# Side-chain swaps in an antibody Fv against bacterial glutaredoxin

The target, a bacterial glutaredoxin: MKVLIYTKDNCIWCDRAKILLDSKKISYNEIDLSDDSERLKFYEKIGDNVKTVPQVFIDDKRIGGFQDLKVFLDE

The starting Fv, numbered sequentially along each chain: VH: EVQLVQSGAEVKKPGSSVKVSCKASGGNFLLAAISWVRQAPGQGLEWMGVILLYLGSTNYAQKFQGRVTITADESTSTAYMELSSLRSEDTAVYYCARTGLFGFNFDYWGQGTLVTVSS VL: NFMLTQPHSVSESPGKTVTISCTRSSGSIGSFWVQWYQQRPGSAPTTVIYEDNKRPSGVPDRFSGSIDSSSNSASLTISGLKTEDEADYYCQSYDFRTQQEVFGGGTKLTVL

Predicted structure:
Amino acid sequence: MKVLIYTKDNCIWCDRAKILLDSKKISYNEIDLSDDSERLKFYEKIGDNVKTVPQVFIDDKRIGGFQDLKVFLDE
Amino acid sequence: EVQLVQSGAEVKKPGSSVKVSCKASGGNFLLAAISWVRQAPGQGLEWMGVILLYLGSTNYAQKFQGRVTITADESTSTAYMELSSLRSEDTAVYYCARTGLFGFNFDYWGQGTLVTVSS
Amino acid sequence: NFMLTQPHSVSESPGKTVTISCTRSSGSIGSFWVQWYQQRPGSAPTTVIYEDNKRPSGVPDRFSGSIDSSSNSASLTISGLKTEDEADYYCQSYDFRTQQEVFGGGTKLTVL
């Protein structure tokens, strides 16, 4: 399972998402979007009116945010 | 079963600060987030901020940014909320409330701490 | 932030059914799972519904929660109303853009 998570600093749900992955012993790579301009470029690239982090990708498919990750992992 | 016990009522003067404690028992202290929620007399619930105990990460409601500080002490299983530059409109009951580390509801609440700000 | 608007008060007789609405002002009600809290006078709130429609252990099944996308609202329904249900009820959601928990204004339920 290949997990990529886009985050920023001062983001409670980003922290929760990483802890959730750690609690399931799932390794992940993190892309830090704490810089506002880089984060806006990310939102433009993703489209679909995505304007929040965290954003989680599993095997190169976007799962979504924390609630979506929790649903995916609870299956 | 988790239980949250808060410090006693306080009377404060405008311009001062208050620090309310919230001691947890039962469960695993670090596997939780603690929010602070206040309620002015006859009014609704107002969220102030949260600490994620595992990492010590905090986030504050915009209204309180710069006046509120939330901390925790793992060795005593106690969370704290400090509110500075008190005004009369800060008179309220202050609750601590727990969310499981991956949960979405405040499943346990402290008994509340009345803070009265008067000259 | 968005607001969650609840009726200020509702009343109904014992044995009947009451529904308390919670309408989100902007963005979708489905963006975050909705919780409901009961608060009796002089007491801290307690959860009666979480994650839109789930009941914590000990909450009777006459409490139910639902989401209506067309009205952008959540609802708490209490059937078989009992006098002990007389309390204030708050809905709660989350605003990811501002990273803020959002409570509804509260509804006083009177059982007459």
């Amino acid at each position: 399972m290949k997990v990529l998570i886009y985050t920023k600093d001062n983001c409670i749900w980003c922290d929760r998402a990483k802890i959730l992955l750690d609690s399931k012993k799932i390794s992940y790579n993190e892309i830090d979007l704490s810089d506002d301009s880089e984060r806006l470029k990310f939102y433009e690239k993703i489209g679909d009116n995505v304007k929040t982090v965290p954003q989680v990708f599993i095997d190169d498919k976007r799962i979504g945010g924390f609630q979506d990750l929790k649903v995916f992992l609870d299956e | 079963e988790v239980q949250l016990v808060q410090s006693g009522a306080e009377v404060k003067k405008p311009g001062s600060s208050v620090k309310v404690s919230c001691k947890a028992s039962g469960g695993n202290f670090l596997l939780a987030a603690i929010s602070w929620v206040r309620q002015a007399p006859g009014q609704g619930l107002e969220w102030m901020g949260v600490i994620l105990l595992y990492l010590g990460s905090t986030n504050y409601a915009q209204k309180f940014q710069g006046r509120v500080t939330i901390t925790a002490d793992e060795s005593t299983s106690t969370a704290y909320m400090e509110l500075s530059s008190l005004r009369s409109e800060d008179t309220a009951v202050y609750y601590c409330a727990r969310t499981g580390l991956f949960g979405f509801n405040f499943d346990y609440w402290g008994q509340g701490t009345l803070v009265t700000v008067s000259s | 932030n968005f607001m969650l608007t609840q009726p200020h008060s509702v009343s109904e007789s014992p044995g009947k059914t009451v529904t308390i609405s919670c309408t989100r002002s902007s963005g979708s009600i489905g963006s975050f799972w909705v919780q409901w809290y009961q608060q009796r006078p002089g007491s801290a709130p307690t959860t009666v519904i979480y994650e839109d429609n789930k009941r914590p252990s000990g909450v009777p099944d006459r409490f139910s929660g639902s989401i209506d996308s067309s009205s952008n609202s959540a609802s708490l329904t209490i059937s078989g109303l009992k006098t002990e249900d007389e309390a204030d009820y708050y809905c709660q959601s989350y605003d990811f853009r501002t990273q803020q928990e959002v409570f509804g204004g509260g509804t006083k339920l009177t059982v007459l």

Every structure here is computed, and every outcome comes from comparing predicted interfaces, not from measurement.

## 1. Light S31 and F96

The light chain swaps S to M at position 31 and F to S at position 96. S31 makes a backbone hydrogen bond with target Q67, and F96 rests against target W13 and T52.

At a glance, the pair seems neutral for predicted binding, so the start remains the reference, our best design so far. M31 only grazes Q67, and S96 keeps just T52. Light R97 now reaches target K51, perhaps offsetting these losses.

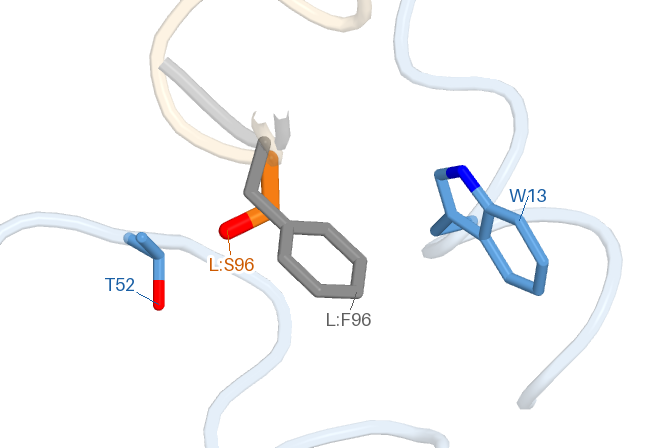
Light F to S at position 96, with the old side chain gray, the new one orange, and target W13 and T52 blue. Each close-up shows one of several predicted models, with close polar atoms joined by dashes; the description keeps to bonds found in a majority of the models.

## 2. Heavy F102

Heavy CDR-H3 swaps F to L at position 102, whose ring covers target I19, L20, S23 and F66.

In the modelled complex, this variant binds far less favorably than the reference. It has no reliable pose, so contacts cannot explain why another hydrophobic residue fares so poorly.

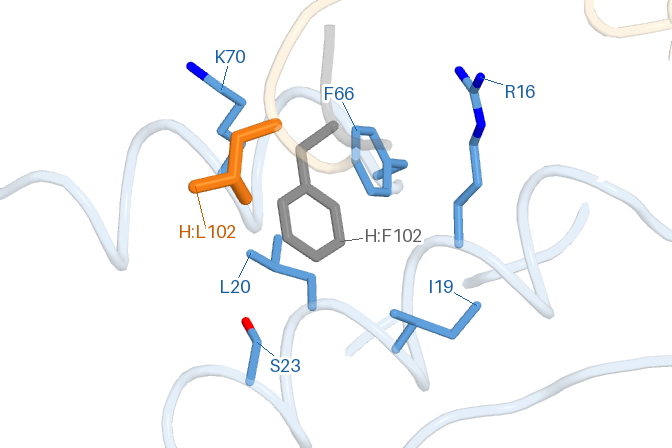
Heavy F to L at position 102, with target I19, L20, S23 and F66.

## 3. Heavy V50, L52 and L101

The heavy chain swaps V to Y at position 50, L to Q at position 52 and L to Y at position 101. On the target, V50 touches I12, L52 touches D15 and R16, and L101 touches I19.

This variant shows a loss in predicted affinity. Its placement is uncertain, but larger or more polar groups may fit these aliphatic sites badly.

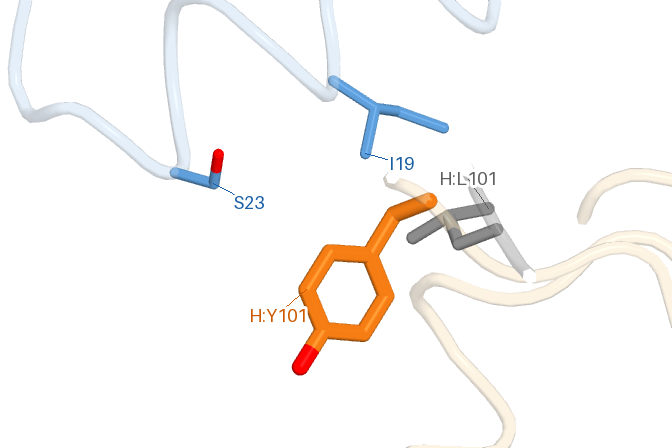
Heavy L to Y at position 101, with target I19 and S23.

## 4. Heavy F102 and F104

The heavy chain swaps F to D at position 102 and F to M at position 104. F102 covers the patch around target L20, while F104 meets target W13, F66, Q67 and K70.

Think of the pair as roughly neutral for predicted binding; the reference stays. D102 lies against target K70, which M104 scarcely reaches. An acid near that lysine might compensate for the lost aromatic packing.

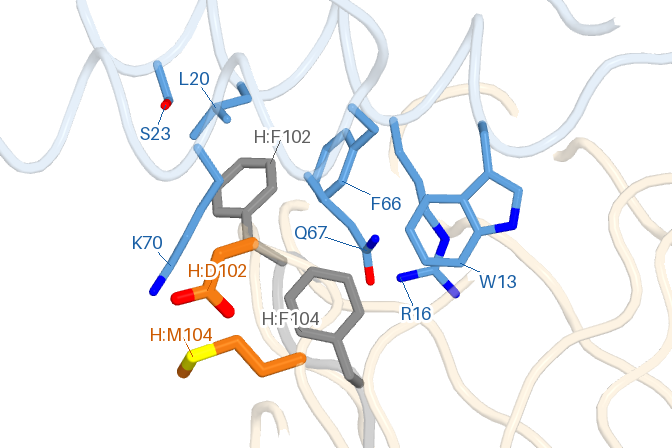
Heavy F to D at position 102 and F to M at position 104, with target W13, F66 and K70.

## 5. Heavy L101

The heavy chain swaps L to F at position 101, which leans on target I19.

This variant's predicted binding greatly underperforms the reference, and no dependable pose emerges. Since the swap stands alone and remains hydrophobic, the likely problem is the ring's size or shape.

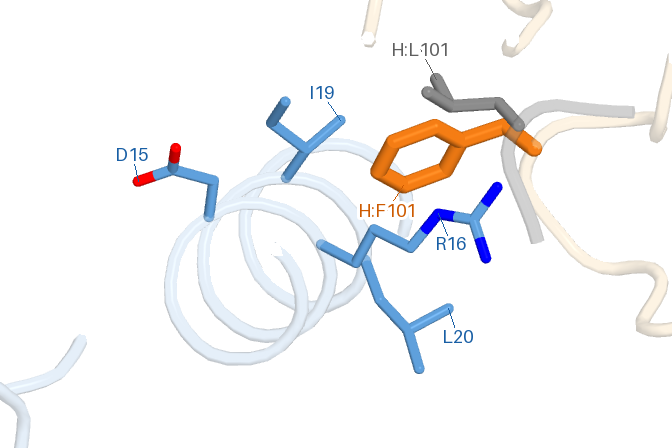
Heavy L to F at position 101, with target R16 and I19.

## 6. Heavy L52 and Y54, light F96

The swaps are heavy L to I at position 52, heavy Y to V at position 54 and light F to L at position 96. On the target, L52 contacts D15 and R16, Y54 contacts I19, and F96 contacts W13 and T52.

For this trio, predicted binding is lower. The geometry is unresolved, though two new beta-branched residues might strain CDR-H2.

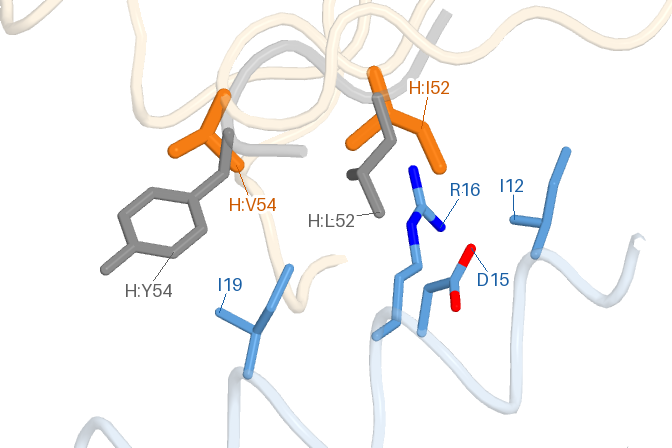
Heavy L to I at position 52 and Y to V at position 54, with target D15, R16 and I19.

## 7. Heavy A33 and G103

The heavy chain swaps A to S at position 33 and G to F at position 103. Both original residues just brush target R16.

On a quick look, the pair seems to hurt predicted binding. Neither new residue can be placed with confidence; possibly CDR-H3 needs glycine's small size or flexibility.

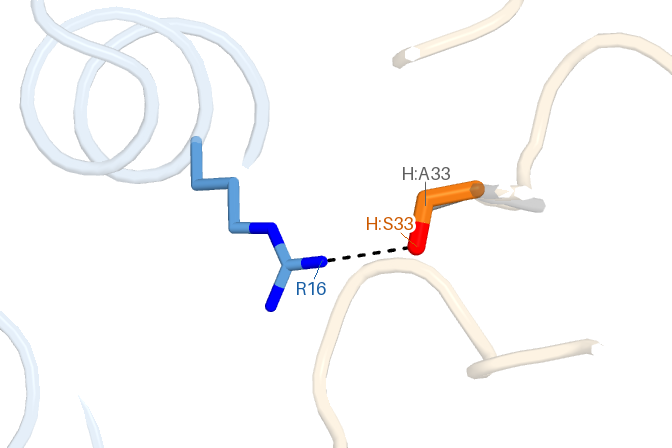
Heavy A to S at position 33, with target R16.

## 8. Light Y94

Light CDR-L3 swaps Y to T at position 94. The tyrosine presses against target W13 and hydrogen-bonds to it.

In the modelled complex, this variant binds far more favorably and becomes the reference. T94 still touches W13, without the hydrogen bond. Heavy T99 gains a hydrogen bond to target R16, while light F96 and R97 reach target Q67 and T52, respectively. The smaller side chain may let the surrounding loops settle better.

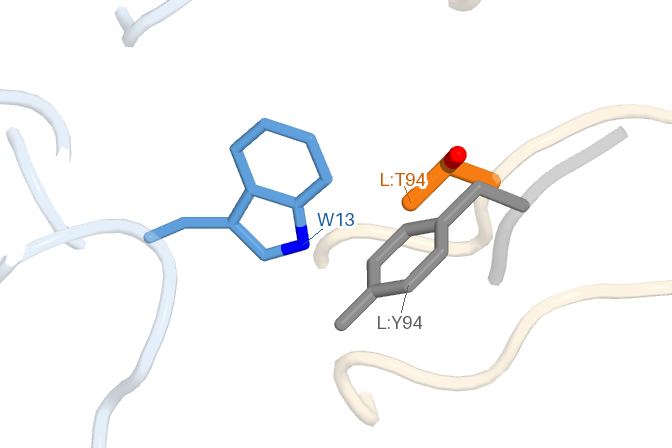
Light Y to T at position 94, with target W13.

## 9. Heavy L52 and S57

The heavy chain swaps L to H at position 52 and S to T at position 57. In this reference, L52 touches target I12 and R16, and S57 hydrogen-bonds to target D15.

The variant shows a large loss in predicted affinity and has no trustworthy pose. A polar ring may suit leucine's site poorly, but either swap could be responsible.

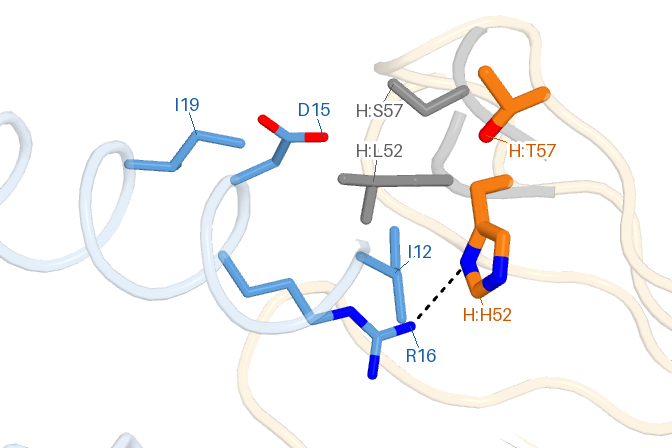
Heavy L to H at position 52 and S to T at position 57, with target I12, D15 and R16.

## 10. Heavy A33 and T58, light Q99

The swaps are heavy A to E at position 33, heavy T to Y at position 58 and light Q to I at position 99. A33 grazes target R16, T58 has no consistent contact, and Q99 hydrogen-bonds to the target backbone at N10, I12 and W13.

Think of this set as a major downgrade to predicted binding. The pose shifts, E33 forms a salt bridge with R16, and Y58 finds no lasting partner. I99 touches I12 and W13, but its side chain cannot hydrogen-bond, a loss that may outweigh the salt bridge.

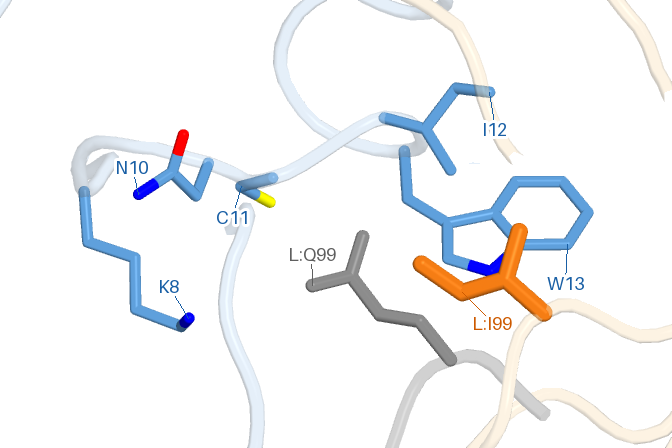
Light Q to I at position 99, with target N10, I12 and W13.

## 11. Light F32, F96 and R97

The light chain swaps F to M at position 32, F to G at position 96 and R to I at position 97. On the target, F32 skims T52 and Q67, F96 contacts both plus W13, and R97 meets T52.

This variant's computed binding falls far short of the reference. M32 gains packing against W13 and Q67, G96 hardly makes contact, and I97 keeps T52. Hydrogen bonds from heavy T99 and light S31 disappear, as does light Q99's to target N10. Glycine may loosen CDR-L3, though its effect is not isolated.

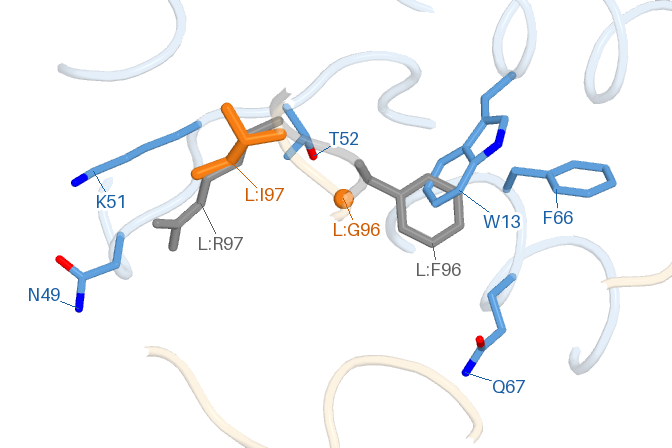
Light F to G at position 96 and R to I at position 97, with target W13, T52 and Q67.

## 12. Heavy S57, light F32

The swaps are heavy S to R at position 57 and light F to I at position 32. S57 hydrogen-bonds to target D15, while F32 skims target T52 and Q67.

For this pair, predicted binding is higher, and both swaps join light T94 in the reference. R57 forms a salt bridge with D15, hydrogen-bonds to target N10 and lies along target I12. I32 only brushes Q67, so the long, charged arginine is the likelier contributor, although neither swap is tested alone.

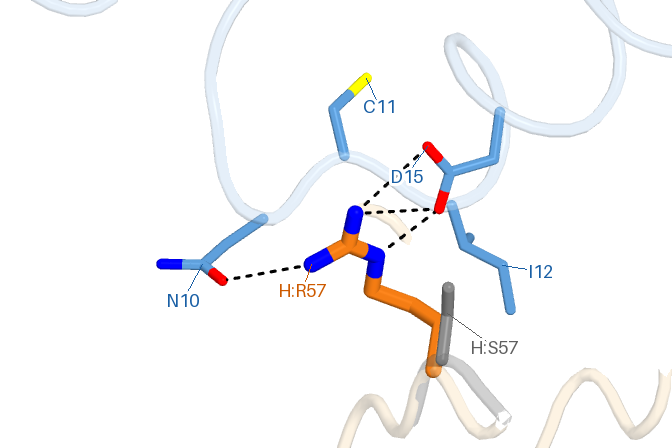
Heavy S to R at position 57, with target N10, I12 and D15.

## 13. Heavy Y54, light F96

The swaps are heavy Y to L at position 54 and light F to A at position 96. Y54 touches target I19, and F96 touches target W13 and Q67.

At first pass, the pair seems neutral for predicted binding, and the reference stays. L54 keeps I19 and A96 keeps W13, suggesting that neither ring is essential.

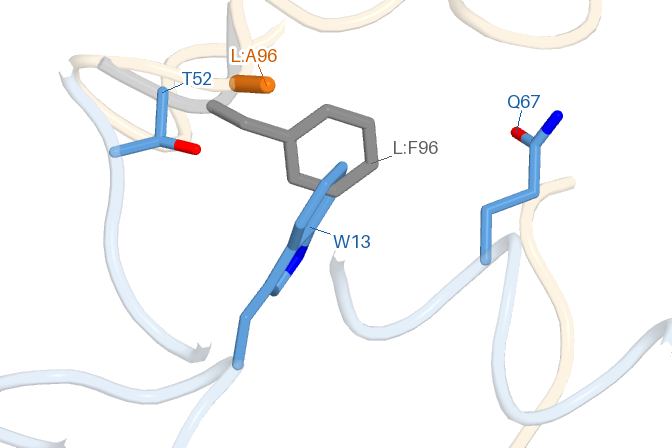
Light F to A at position 96, with target W13, T52 and Q67.

## 14. Heavy L52 and L101, light E101

The swaps are heavy L to F at position 52, heavy L to I at position 101 and light E to R at position 101. L52 contacts target I12 and R16. Heavy L101 touches target I19 and makes a backbone hydrogen bond with R16, while light E101 grazes target W13.

As modelled, the variant binds far less favorably than the reference. No pose is credible enough to explain this, but the result matches earlier losses involving either leucine.

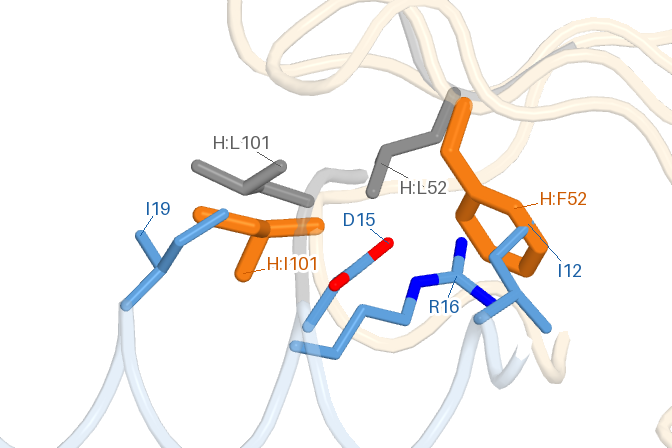
Heavy L to F at position 52 and L to I at position 101, overlaid on the reference pose, with target I12, R16 and I19.

## 15. Heavy A33 and G100, light F96

The swaps are heavy A to L at position 33, heavy G to E at position 100 and light F to A at position 96. A33 and G100 scarcely reach target R16, and F96 contacts target W13 and Q67.

This variant shows a gain in predicted affinity, and all three swaps enter the reference. L33 rests against R16, E100 only grazes it, and A96 skims target W13, T52 and V53. Added packing and a nearby negative charge may suit the arginine, but no single swap can take the credit.

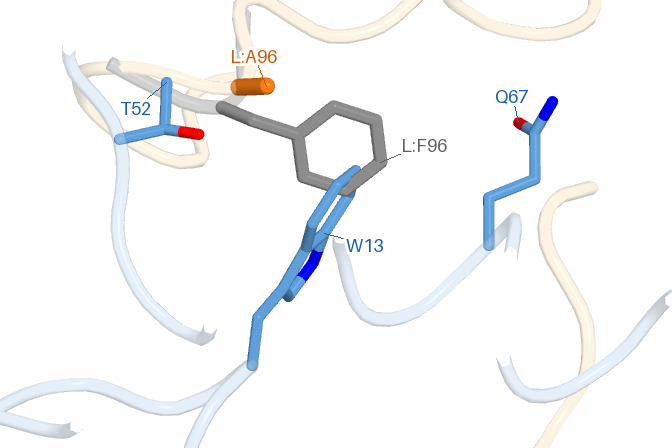
Light F to A at position 96, with target W13, T52 and Q67.

## 16. Heavy T58, N59 and F104

The heavy chain swaps T to I at position 58, N to W at position 59 and F to R at position 104. T58 and N59 brush target I12, while F104 sits against target W13, F66 and Q67.

Think of this set as a steep downgrade to predicted binding. W59 covers target N10, C11 and I12 and takes over heavy R57's hydrogen bond to N10. Neither I58 nor R104 holds a contact. Disturbing R57, or leaving the aromatic patch uncovered, could explain the loss.

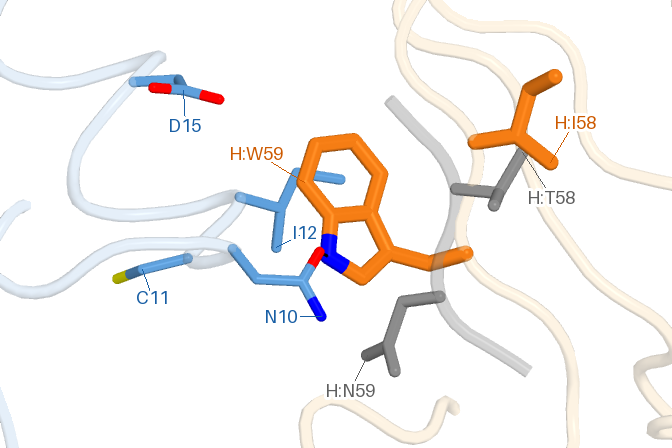
Heavy T to I at position 58 and N to W at position 59, with target N10, C11 and I12.

## What this target wants from a binder

The best design is variant 15, predicted to bind far better than the start. It carries heavy L33, R57 and E100 with light I32, T94 and A96.

Its sequence: VH: EVQLVQSGAEVKKPGSSVKVSCKASGGNFLLALISWVRQAPGQGLEWMGVILLYLGRTNYAQKFQGRVTITADESTSTAYMELSSLRSEDTAVYYCARTELFGFNFDYWGQGTLVTVSS VL: NFMLTQPHSVSESPGKTVTISCTRSSGSIGSIWVQWYQQRPGSAPTTVIYEDNKRPSGVPDRFSGSIDSSSNSASLTISGLKTEDEADYYCQSTDARTQQEVFGGGTKLTVL

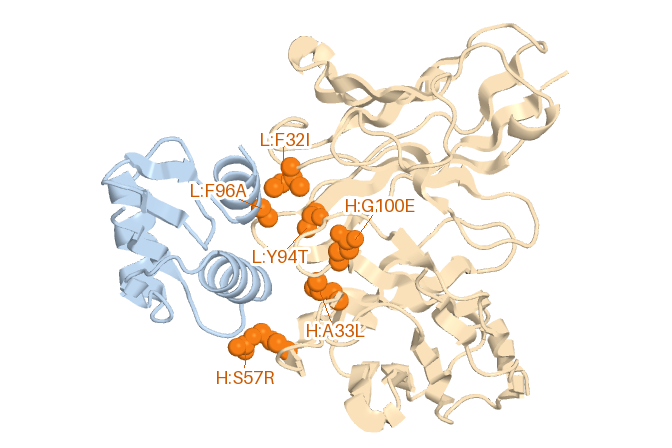
The final complex, with the target pale blue, the binder pale orange and side chains that differ from the start as orange spheres.

Around target W13, the predictions favor a compact threonine at light 94, the only gain traced to one swap, and a glutamine at light 99 to hydrogen-bond with the target backbone. Along the target helix from I12 to I19, they favor arginine at heavy 57 opposite D15 and leucines at heavy 33, 52 and 101. Heavy F102 and F104 cover the hydrophobic surface around target F66, while light W33 holds target Q67 and V71, and light E51 pairs with target K70.

The predictions argue against phenylalanine at heavy 101 and leucine at heavy 102, although heavy D102 with M104 is tolerated. Less certainly, because the swaps come in groups, they disfavor replacing heavy L52, heavy G103 or light Q99, and placing arginine at heavy 104 or glycine at light 96.